The surface covered by this binder was a stretch of beta strands, the loops adjoining them and a short piece of helix. It belonged to a KTSC domain-containing protein from Hyphomicrobium, and the sequence used may represent a single domain.

Target sequence: MVKRRDFRKSSAIHAAEYDGARKTLDITFADGSCFTYLEVPDREYEGLVKAASVAEYFKKRIRDKYMCEERIVRRSSRTKKNAGTRKPRRTLH

The binder was an antibody Fv, made of heavy-chain and light-chain variable domains.

Starting sequences: VH: QVQLVQSGAEVKKPGASVKVSCKASGYTFTKNLIHWVRQAPGQGLEWMGYISPELRLTKYNEKFKGKATMTSDTSASTAYMELSSLRSDDTAVYYCARLSSRSYGFGYWGQGTTVTVSS VL: DIVMTQSPSTLSASVGDRVTITCKASQSINKYLAWYQQKPGKAPKLLISDASNLQSGVPSRFSGSGSGTEFTLTISSLQPDDFATYFCQQDSTSPYTFGQGTKLEIK

Folding the sequences together gives this model.
Amino acid sequence: MVKRRDFRKSSAIHAAEYDGARKTLDITFADGSCFTYLEVPDREYEGLVKAASVAEYFKKRIRDKYMCEERIVRRSSRTKKNAGTRKPRRTLH
Amino acid sequence: QVQLVQSGAEVKKPGASVKVSCKASGYTFTKNLIHWVRQAPGQGLEWMGYISPELRLTKYNEKFKGKATMTSDTSASTAYMELSSLRSDDTAVYYCARLSSRSYGFGYWGQGTTVTVSS
Amino acid sequence: DIVMTQSPSTLSASVGDRVTITCKASQSINKYLAWYQQKPGKAPKLLISDASNLQSGVPSRFSGSGSGTEFTLTISSLQPDDFATYFCQQDSTSPYTFGQGTKLEIK
Repeated sequence: MVKRRDFRKSSAIHAAEYDGARKTLDITFADGSCFTYLEVPDREYEGLVKAASVAEYFKKRIRDKYMCEERIVRRSSRTKKNAGTRKPRRTLH
Repeated sequence: QVQLVQSGAEVKKPGASVKVSCKASGYTFTKNLIHWVRQAPGQGLEWMGYISPELRLTKYNEKFKGKATMTSDTSASTAYMELSSLRSDDTAVYYCARLSSRSYGFGYWGQGTTVTVSS
Repeated sequence: DIVMTQSPSTLSASVGDRVTITCKASQSINKYLAWYQQKPGKAPKLLISDASNLQSGVPSRFSGSGSGTEFTLTISSLQPDDFATYFCQQDSTSPYTFGQGTKLEIK
């Protein structure tokens, strides 16, 4: 099942979309870029949508823990996008 | 144009090692995973795993842990797969592949590298 | 691991025929199935993603359908260029397993 959440209060992260069948988390950033994070368990999505600060949750729990690649966003194909541009830089873990 | 160009065919004896290369062009090498897929003679395709060139981190199909080692060289835009302790049943064509830009599925493939292991 | 089973293993057909290849998954994979065409000595070519999404540059005579555990690839009017081996692949759960292949031969 695919779940989606828009984050109206986050200046850094506009949306998340989670596909539980693939374990993929798509993050749409404020600059319009979209990255797919791989092998993400359901609990990380649930934590992200419940977090007081979406940006801080992402930075601390997701950004440097899961592999990702950039996807190309299309108007009618929001869940099946291909990568194009690198996401923000990673820190060591 | 995304292109993946692999190293040439190899003939090896049992017990040897081989390192197959996959040079990427037409996109920013670090932005996408490189997958490896093998095809034994007359047989189907087997997914072996992937590498993130950015992180130099890997995911292996459990079947190939200990047999395959995936690495990359960002300055050369090249992914590598080394096969160790070769046996005759490692004889196969080895492909590198990348997901399509706008959809899932492997839209980009290397031409394949034939590795032949014979005594 | 999710086992992908194709049928038939070999299919003989004539130019102009409508052909159907079936792929069955050992557990539900939603619609997360790709179809590939492979000719001798060549890398596989992606035809269809997500069960039914025809890839750019693939002739419209190719179509895919299905969800859950059963999927089909259909060629509505077989052309000489279509004689090849066809593979399905699930990309729902790693390892991303392929079917054993279906060889489509000229009759």

Numbering runs sequentially along each chain and follows no antibody scheme. All structures were computer models, and every effect on binding was predicted from them, not measured. Each step applied one or two swaps to the best design so far, called the reference.

The first step changed heavy-chain Lys31 to Arg in CDR-H1 and heavy-chain Thr58 to Ala in CDR-H2. The starting design could not be placed reliably on the target, so neither old residue had assignable contacts. The pair was predicted to strengthen binding greatly and became the reference. Heavy-chain Arg31 lay against target Glu70, forming a salt bridge and a hydrogen bond between backbones, while heavy-chain Ala58 only grazed target Met67. Arginine looked the likelier contributor, but neither swap was tested alone.

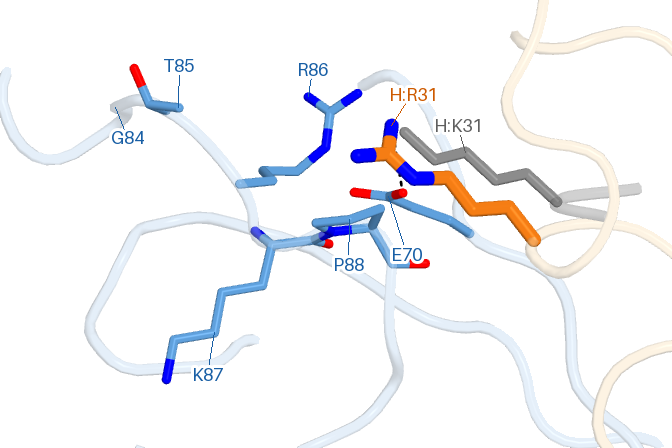
Heavy-chain Lys31 to Arg, with the old side chain gray, the new one orange and target residues, including Glu70 and Arg86, blue. Each close-up shows one of several predicted models, with close polar atoms joined by dashes; the text follows the consensus of the predictions, so the two can differ.

Step two changed heavy-chain Arg102, a CDR-H3 residue resting on target Ile72, to Asp. Predicted affinity went down, and the swap was dropped. The aspartate formed a salt bridge with target Arg74, but the Ile72 packing disappeared, as did light-chain contacts from Asn30 to target Ala21 and from the Asp91 backbone to target Arg22. The new charge pair apparently did not repay those losses.

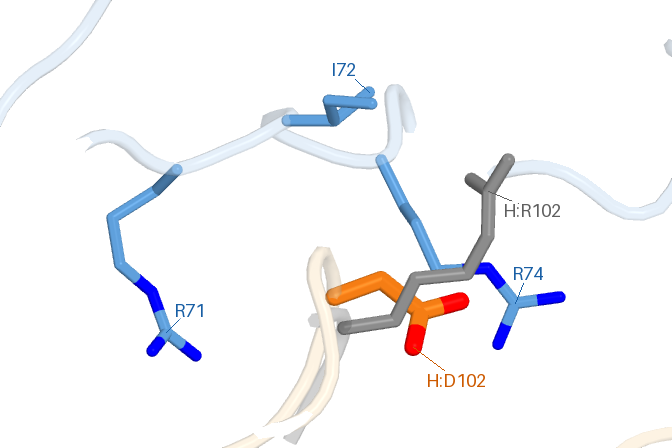
Heavy-chain Arg102 to Asp beside target Arg71, Ile72 and Arg74.

Step three combined heavy-chain Leu57 to Gly with heavy-chain Tyr104 to Glu. The leucine had brushed target Met67, and the tyrosine had packed against target Arg22 and Arg71. Against the reference, the pair likely lost on binding by a wide margin. No dependable pose emerged. Losing the aromatic ring or loosening CDR-H2 with glycine could each have been responsible.

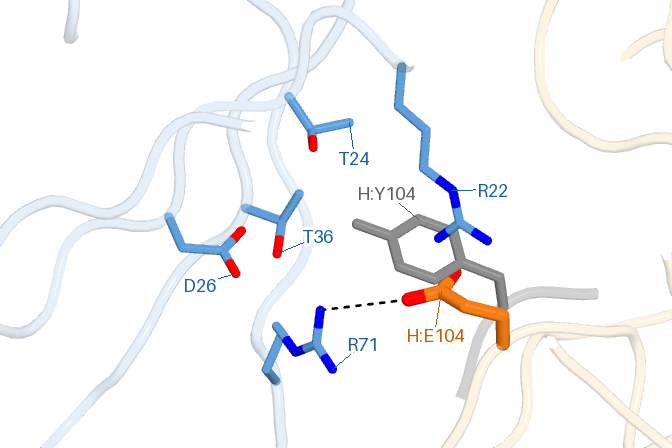
Heavy-chain Tyr104 to Glu with target Arg22, Thr24, Thr36 and Arg71.

In step four, heavy-chain Arg102 to Glu accompanied light-chain Asp50 to Ala. The arginine had touched target Ile72, and the aspartate had formed a salt bridge with target Arg22. The swaps weakened modelled binding severely and left the antibody's placement uncertain. Alanine cannot make that salt bridge, and an acid at heavy-chain 102 had already fared poorly, so both may have hurt.

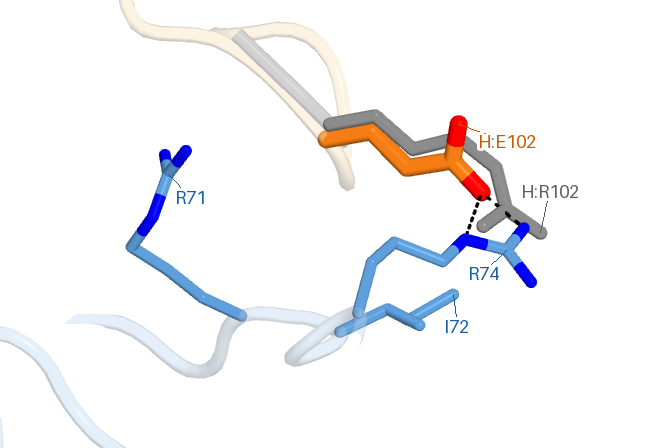
Heavy-chain Arg102 to Glu with target Arg71, Ile72 and Arg74.

Step five changed heavy-chain Ser100 to Glu and Ser101 to Gly. Their backbones had hydrogen-bonded to target Arg71 and Ile72, respectively, and the second serine also packed against that isoleucine. Predicted affinity stayed about the same, and the reference stood. The glutamate scarcely reached the target, while the glycine bonded to both Arg71 and Ile72. Backbone bonds need no particular side chain, which may explain the tolerance.

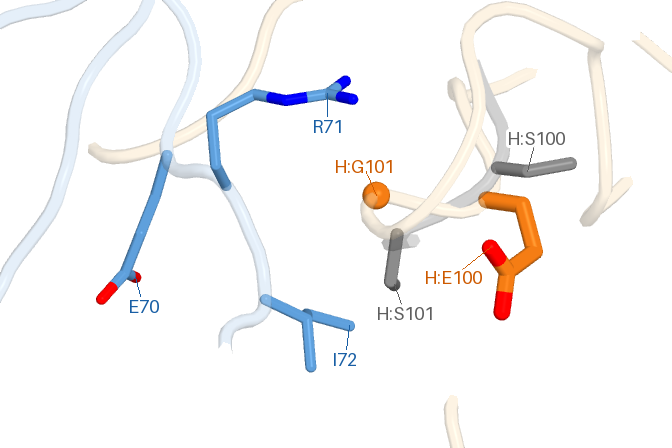
Heavy-chain Ser100 to Glu and Ser101 to Gly near target Glu70, Arg71 and Ile72.

Step six paired heavy-chain Arg31 to Gly with light-chain Tyr96 to Phe. The arginine had held target Glu70, whereas the tyrosine had only skimmed target Glu39. This variant likely lost heavily to the reference on binding, and it had no trustworthy pose. Removing the arginine's salt bridge and packing seemed the more probable cause, although the missing tyrosine hydroxyl could not be excluded.

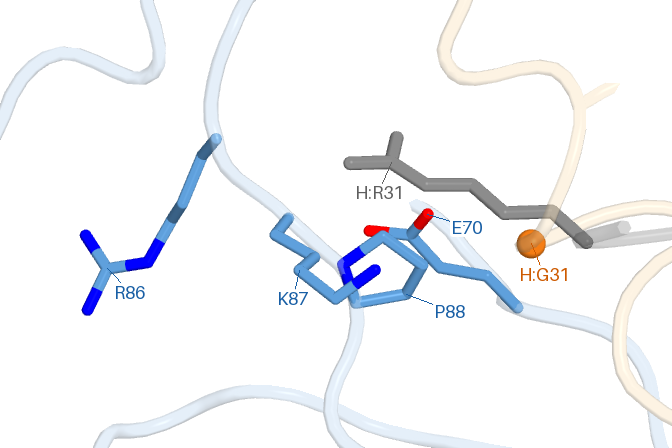
Heavy-chain Arg31 to Gly with target Glu70, Arg86, Lys87 and Pro88.

Step seven changed heavy-chain Ser101 to Asp and light-chain Tyr32 to Phe. The serine had bonded to the backbone of target Ile72. The tyrosine had hydrogen-bonded to target Asp19 and lain across Asp19, Ala21 and Arg22. The swaps were predicted to weaken binding and were discarded. Phenylalanine retained the Ala21 and Arg22 packing but had no hydroxyl for Asp19, and the new aspartate lost the Ile72 bond. Either missing bond could have mattered.

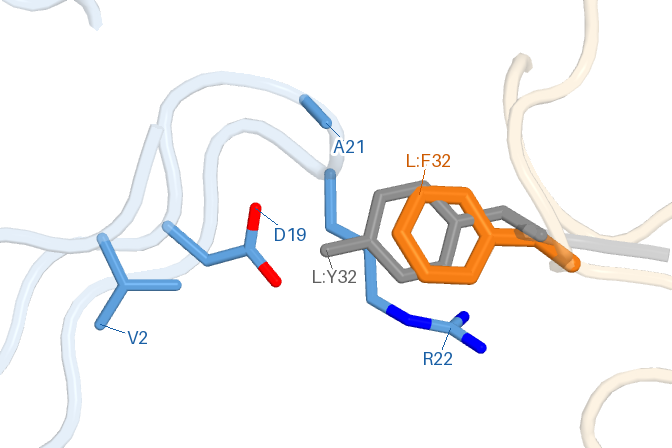
Light-chain Tyr32 to Phe beside target Asp19, Ala21 and Arg22.

Step eight tried heavy-chain Arg102 to Val with light-chain Tyr32 to Asp, replacing partners of target Ile72 and of target Asp19, Ala21 and Arg22. Predicted affinity fell sharply, and the complex could not be modelled with confidence. Trading a ring for an acid near target Asp19 plausibly cost packing and added repulsion, but the valine's share was unknown.

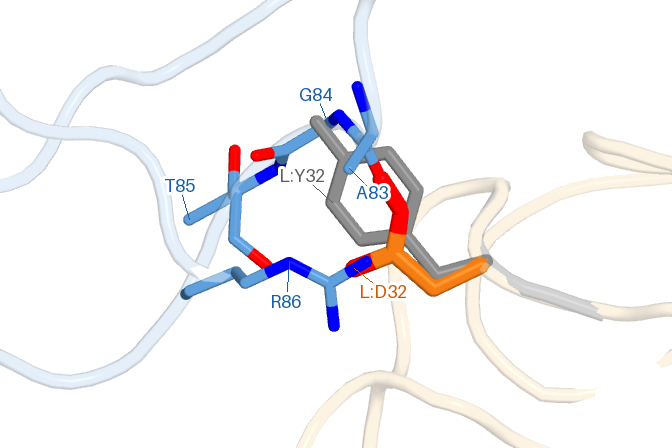
Light-chain Tyr32 to Asp, with the old binder overlaid on the new pose, near target Ala83, Gly84, Thr85 and Arg86.

Step nine changed heavy-chain Glu54, a CDR-H2 residue with no consistent target contact, to Arg. Against the reference, this swap likely won on binding by a wide margin, and it was carried forward. The arginine formed a salt bridge with target Asp64 and hydrogen bonds to the backbones of target Arg63 and Tyr66. Elsewhere, heavy-chain His35 gained a bond to target Glu69, and heavy-chain Leu99 met target Arg71. As a lone swap, it earned the credit. An acidic side chain and backbone oxygens near a helix end probably suited a positive hydrogen-bond donor much better than another acid.

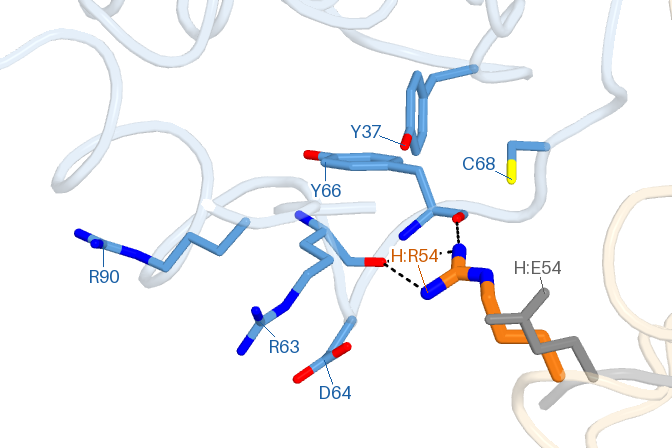
Heavy-chain Glu54 to Arg beside target Arg63, Asp64 and Tyr66.

Step ten combined heavy-chain Arg31 to Val with light-chain Tyr32 to Gln. In the new reference, the arginine touched target Phe35 as well as Glu70, and the tyrosine still met target Asp19, Ala21 and Arg22. The pair greatly weakened computed binding. Valine preserved the packing and backbone bond but not the salt bridge, while glutamine touched only Arg22. This suggested that the polar side-chain contacts mattered, without showing which mattered more.

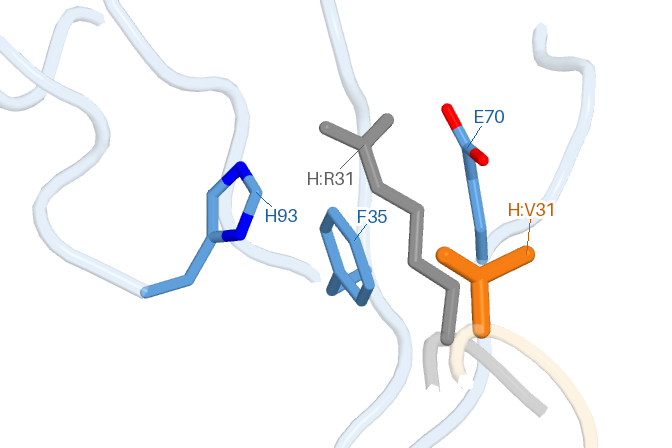
Heavy-chain Arg31 to Val with target Phe35, Glu70 and His93.

Step eleven changed heavy-chain Asn32 to Gly and light-chain Tyr96 to Arg. The asparagine had hydrogen-bonded to target Glu69 and the Glu70 backbone, and the tyrosine had grazed target Glu39. Predicted affinity went down steeply. Glycine made neither bond, and the arginine found no steady partner. Heavy-chain His35, Tyr50 and Arg54 also lost hydrogen bonds, so the swaps seemed to disturb a wider polar network.

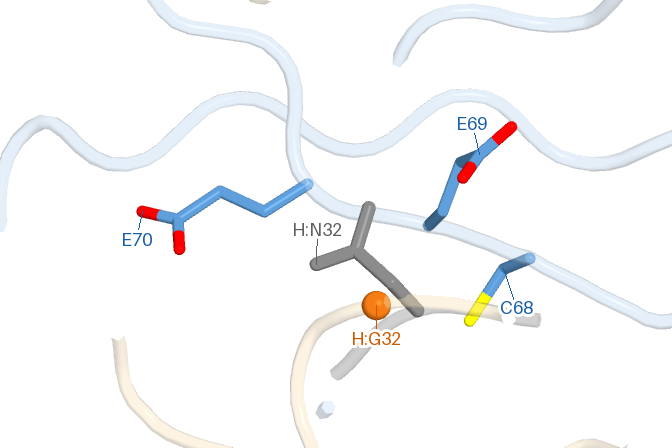
Heavy-chain Asn32 to Gly near target Cys68, Glu69 and Glu70.

Step twelve changed heavy-chain Tyr50 to Trp and Ser100 to Ala. The tyrosine had rested on target Leu38 and Met67 and hydrogen-bonded to Glu39, while the serine now only brushed target Arg71. The variant likely tied with the reference on binding and was not kept. Tryptophan covered the same target residues, and alanine made no lasting contact. Light-chain Ser94 picked up a bond to target Glu39, perhaps offsetting the lost tyrosine hydroxyl.

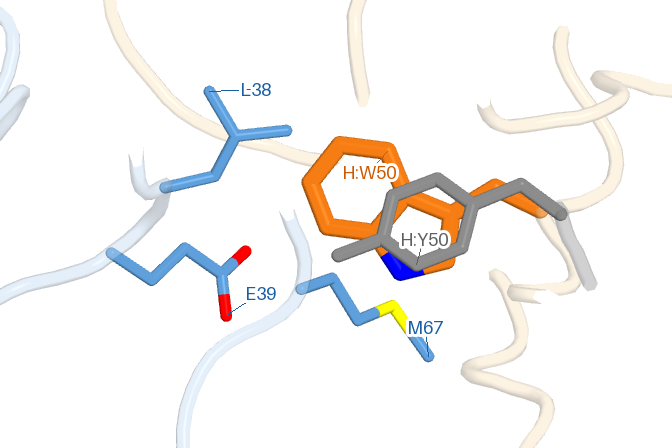
Heavy-chain Tyr50 to Trp beside target Leu38, Glu39 and Met67.

Step thirteen paired heavy-chain Tyr50 to Arg with heavy-chain Tyr104 to Trp. The first tyrosine had contacted target Leu38, Glu39 and Met67, and the second target Arg22 and Arg71. The swaps were predicted to strengthen binding, and both entered the reference. Arginine formed a salt bridge with target Glu39 while staying against Met67, and light-chain Ser94 again bonded to that glutamate. Tryptophan extended the old ring's packing to target Thr24, Thr36 and Leu38. Charge pairing, broader coverage or both could explain the gain.

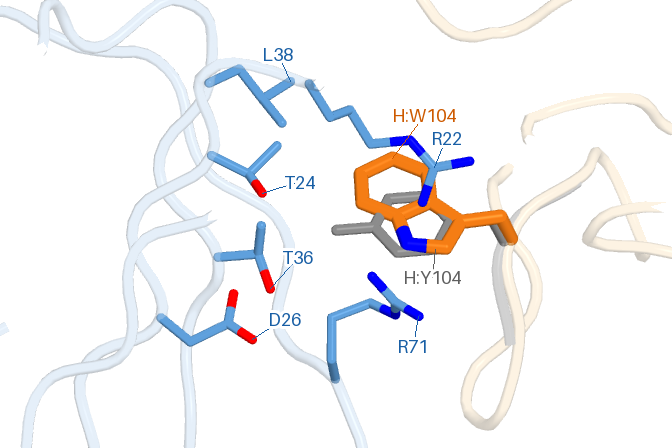
Heavy-chain Tyr104 to Trp with target Arg22, Thr24, Thr36, Leu38 and Arg71.

Step fourteen changed heavy-chain Arg102 to Ser and Trp104 to Leu, replacing a partner of target Ile72 and the ring spanning that broad patch. Predicted affinity stayed roughly level, leaving the reference in place. Serine hardly reached target Arg71, and leucine packed only against target Arg22. The contacts did not readily explain the tie, although the heavy-chain Ser100 backbone regained a bond to target Arg71.

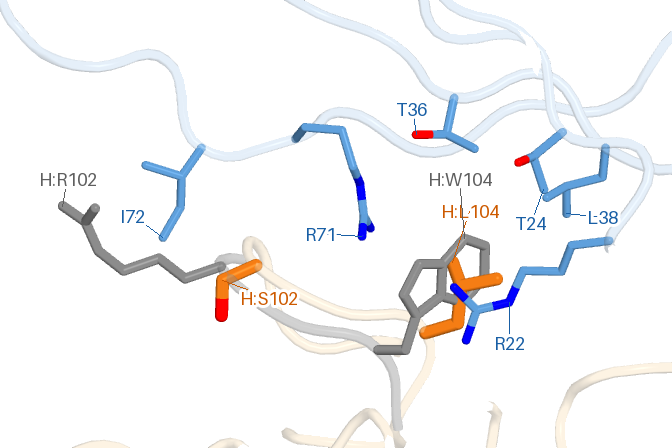
Heavy-chain Trp104 to Leu and Arg102 to Ser near target Arg22, Leu38, Arg71 and Ile72.

Step fifteen combined heavy-chain Arg50 to Tyr with heavy-chain Ser101 to Glu. The arginine had engaged target Glu39 and Met67, and the serine target Ile72. Against the reference, the pair likely lost on binding. The new glutamate kept the Ile72 contacts, but tyrosine offered Glu39 only a neutral hydrogen bond, and the light-chain Ser94 bond vanished. Together with the previous step, this pointed toward the salt bridge as valuable, without isolating it.

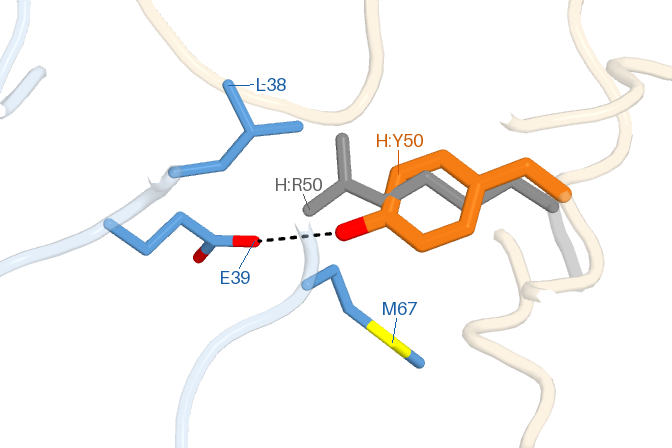
Heavy-chain Arg50 to Tyr beside target Leu38, Glu39 and Met67.

Step sixteen changed heavy-chain Leu33 to Gln and light-chain Tyr32 to Asn. The leucine had lain along target Met67, Cys68 and Glu69, and the tyrosine had engaged target Asp19, Ala21 and Arg22. The swaps weakened predicted binding and were set aside. Glutamine added a hydrogen bond to Glu69 but left Cys68, while asparagine bonded to Arg22 but left Asp19 and Ala21. Polar groups must shed water to pair at an interface, so the new bonds may have been worth less than the contacts they replaced.

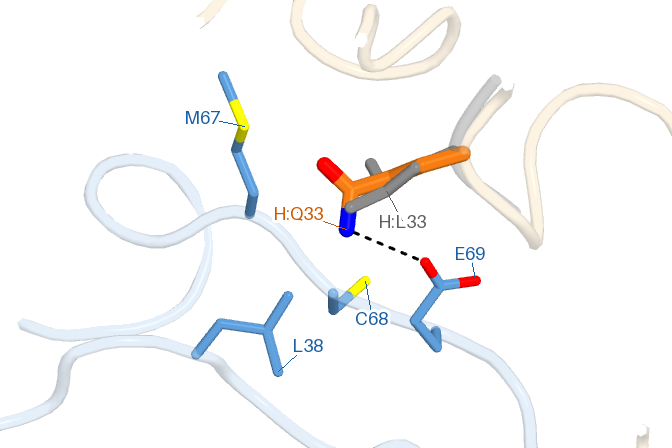
Heavy-chain Leu33 to Gln with target Leu38, Met67, Cys68 and Glu69.

Step seventeen changed heavy-chain Asn32, the hydrogen-bond partner of target Glu69 and the Glu70 backbone, to His. Predicted affinity stayed about the same, and asparagine was retained. Histidine kept the Glu69 bond and packed against Glu70, although heavy-chain His35 lost its own bond to target Glu69. Another side chain able to donate a hydrogen bond apparently sufficed.

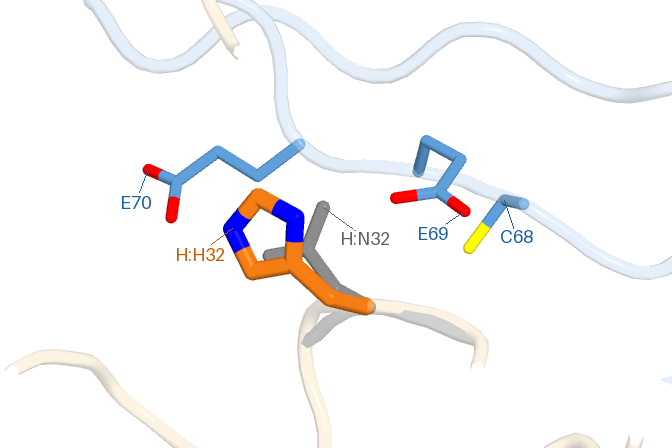
Heavy-chain Asn32 to His near target Cys68, Glu69 and Glu70.

The best design overall came from step thirteen and was predicted to bind far better than the start. It carried the heavy-chain swaps Lys31 to Arg, Tyr50 to Arg, Glu54 to Arg, Thr58 to Ala and Tyr104 to Trp.

Final sequences: VH: QVQLVQSGAEVKKPGASVKVSCKASGYTFTRNLIHWVRQAPGQGLEWMGRISPRLRLAKYNEKFKGKATMTSDTSASTAYMELSSLRSDDTAVYYCARLSSRSWGFGYWGQGTTVTVSS VL: DIVMTQSPSTLSASVGDRVTITCKASQSINKYLAWYQQKPGKAPKLLISDASNLQSGVPSRFSGSGSGTEFTLTISSLQPDDFATYFCQQDSTSPYTFGQGTKLEIK

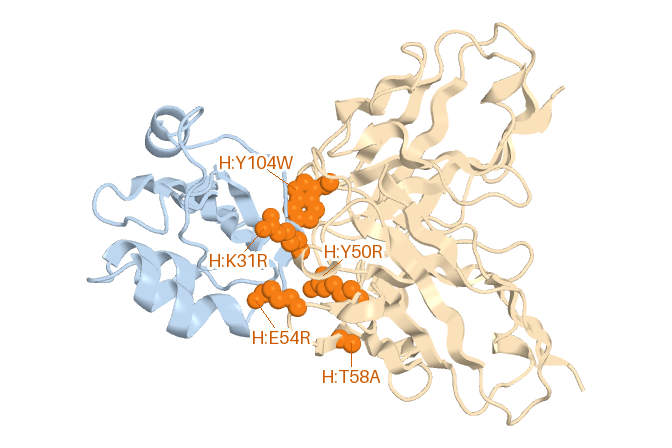
The whole final complex, with the target pale blue, the binder pale orange and side chains that differ from the start as orange spheres.

For this target, the predictions favored arginines at heavy-chain 31, 50 and 54, facing target Glu70, Glu39 and Asp64, respectively. Only the gain at 54 was isolated. Along target Met67 to Glu70, they favored a hydrogen-bond donor such as Asn or His at heavy-chain 32 and the nonpolar leucine at heavy-chain 33. Around target Asp19 and Arg22, they favored keeping light-chain Tyr32, with both ring and hydroxyl, and the salt bridges from light-chain Asp50 and Asp91, though the latter was never varied. CDR-H3 allowed more choice, with a backbone bond from heavy-chain 101 to target Ile72 and an aromatic or leucine side chain at heavy-chain 104 common to the variants that held up.

The predictions disfavored glycine at heavy-chain 31 or 32, every tested replacement of light-chain Tyr32, and acids at heavy-chain 54, 101, 102 or 104, although most of those warnings came from paired swaps. Even beside the target's arginines, adding a negative charge to CDR-H3 never improved predicted binding.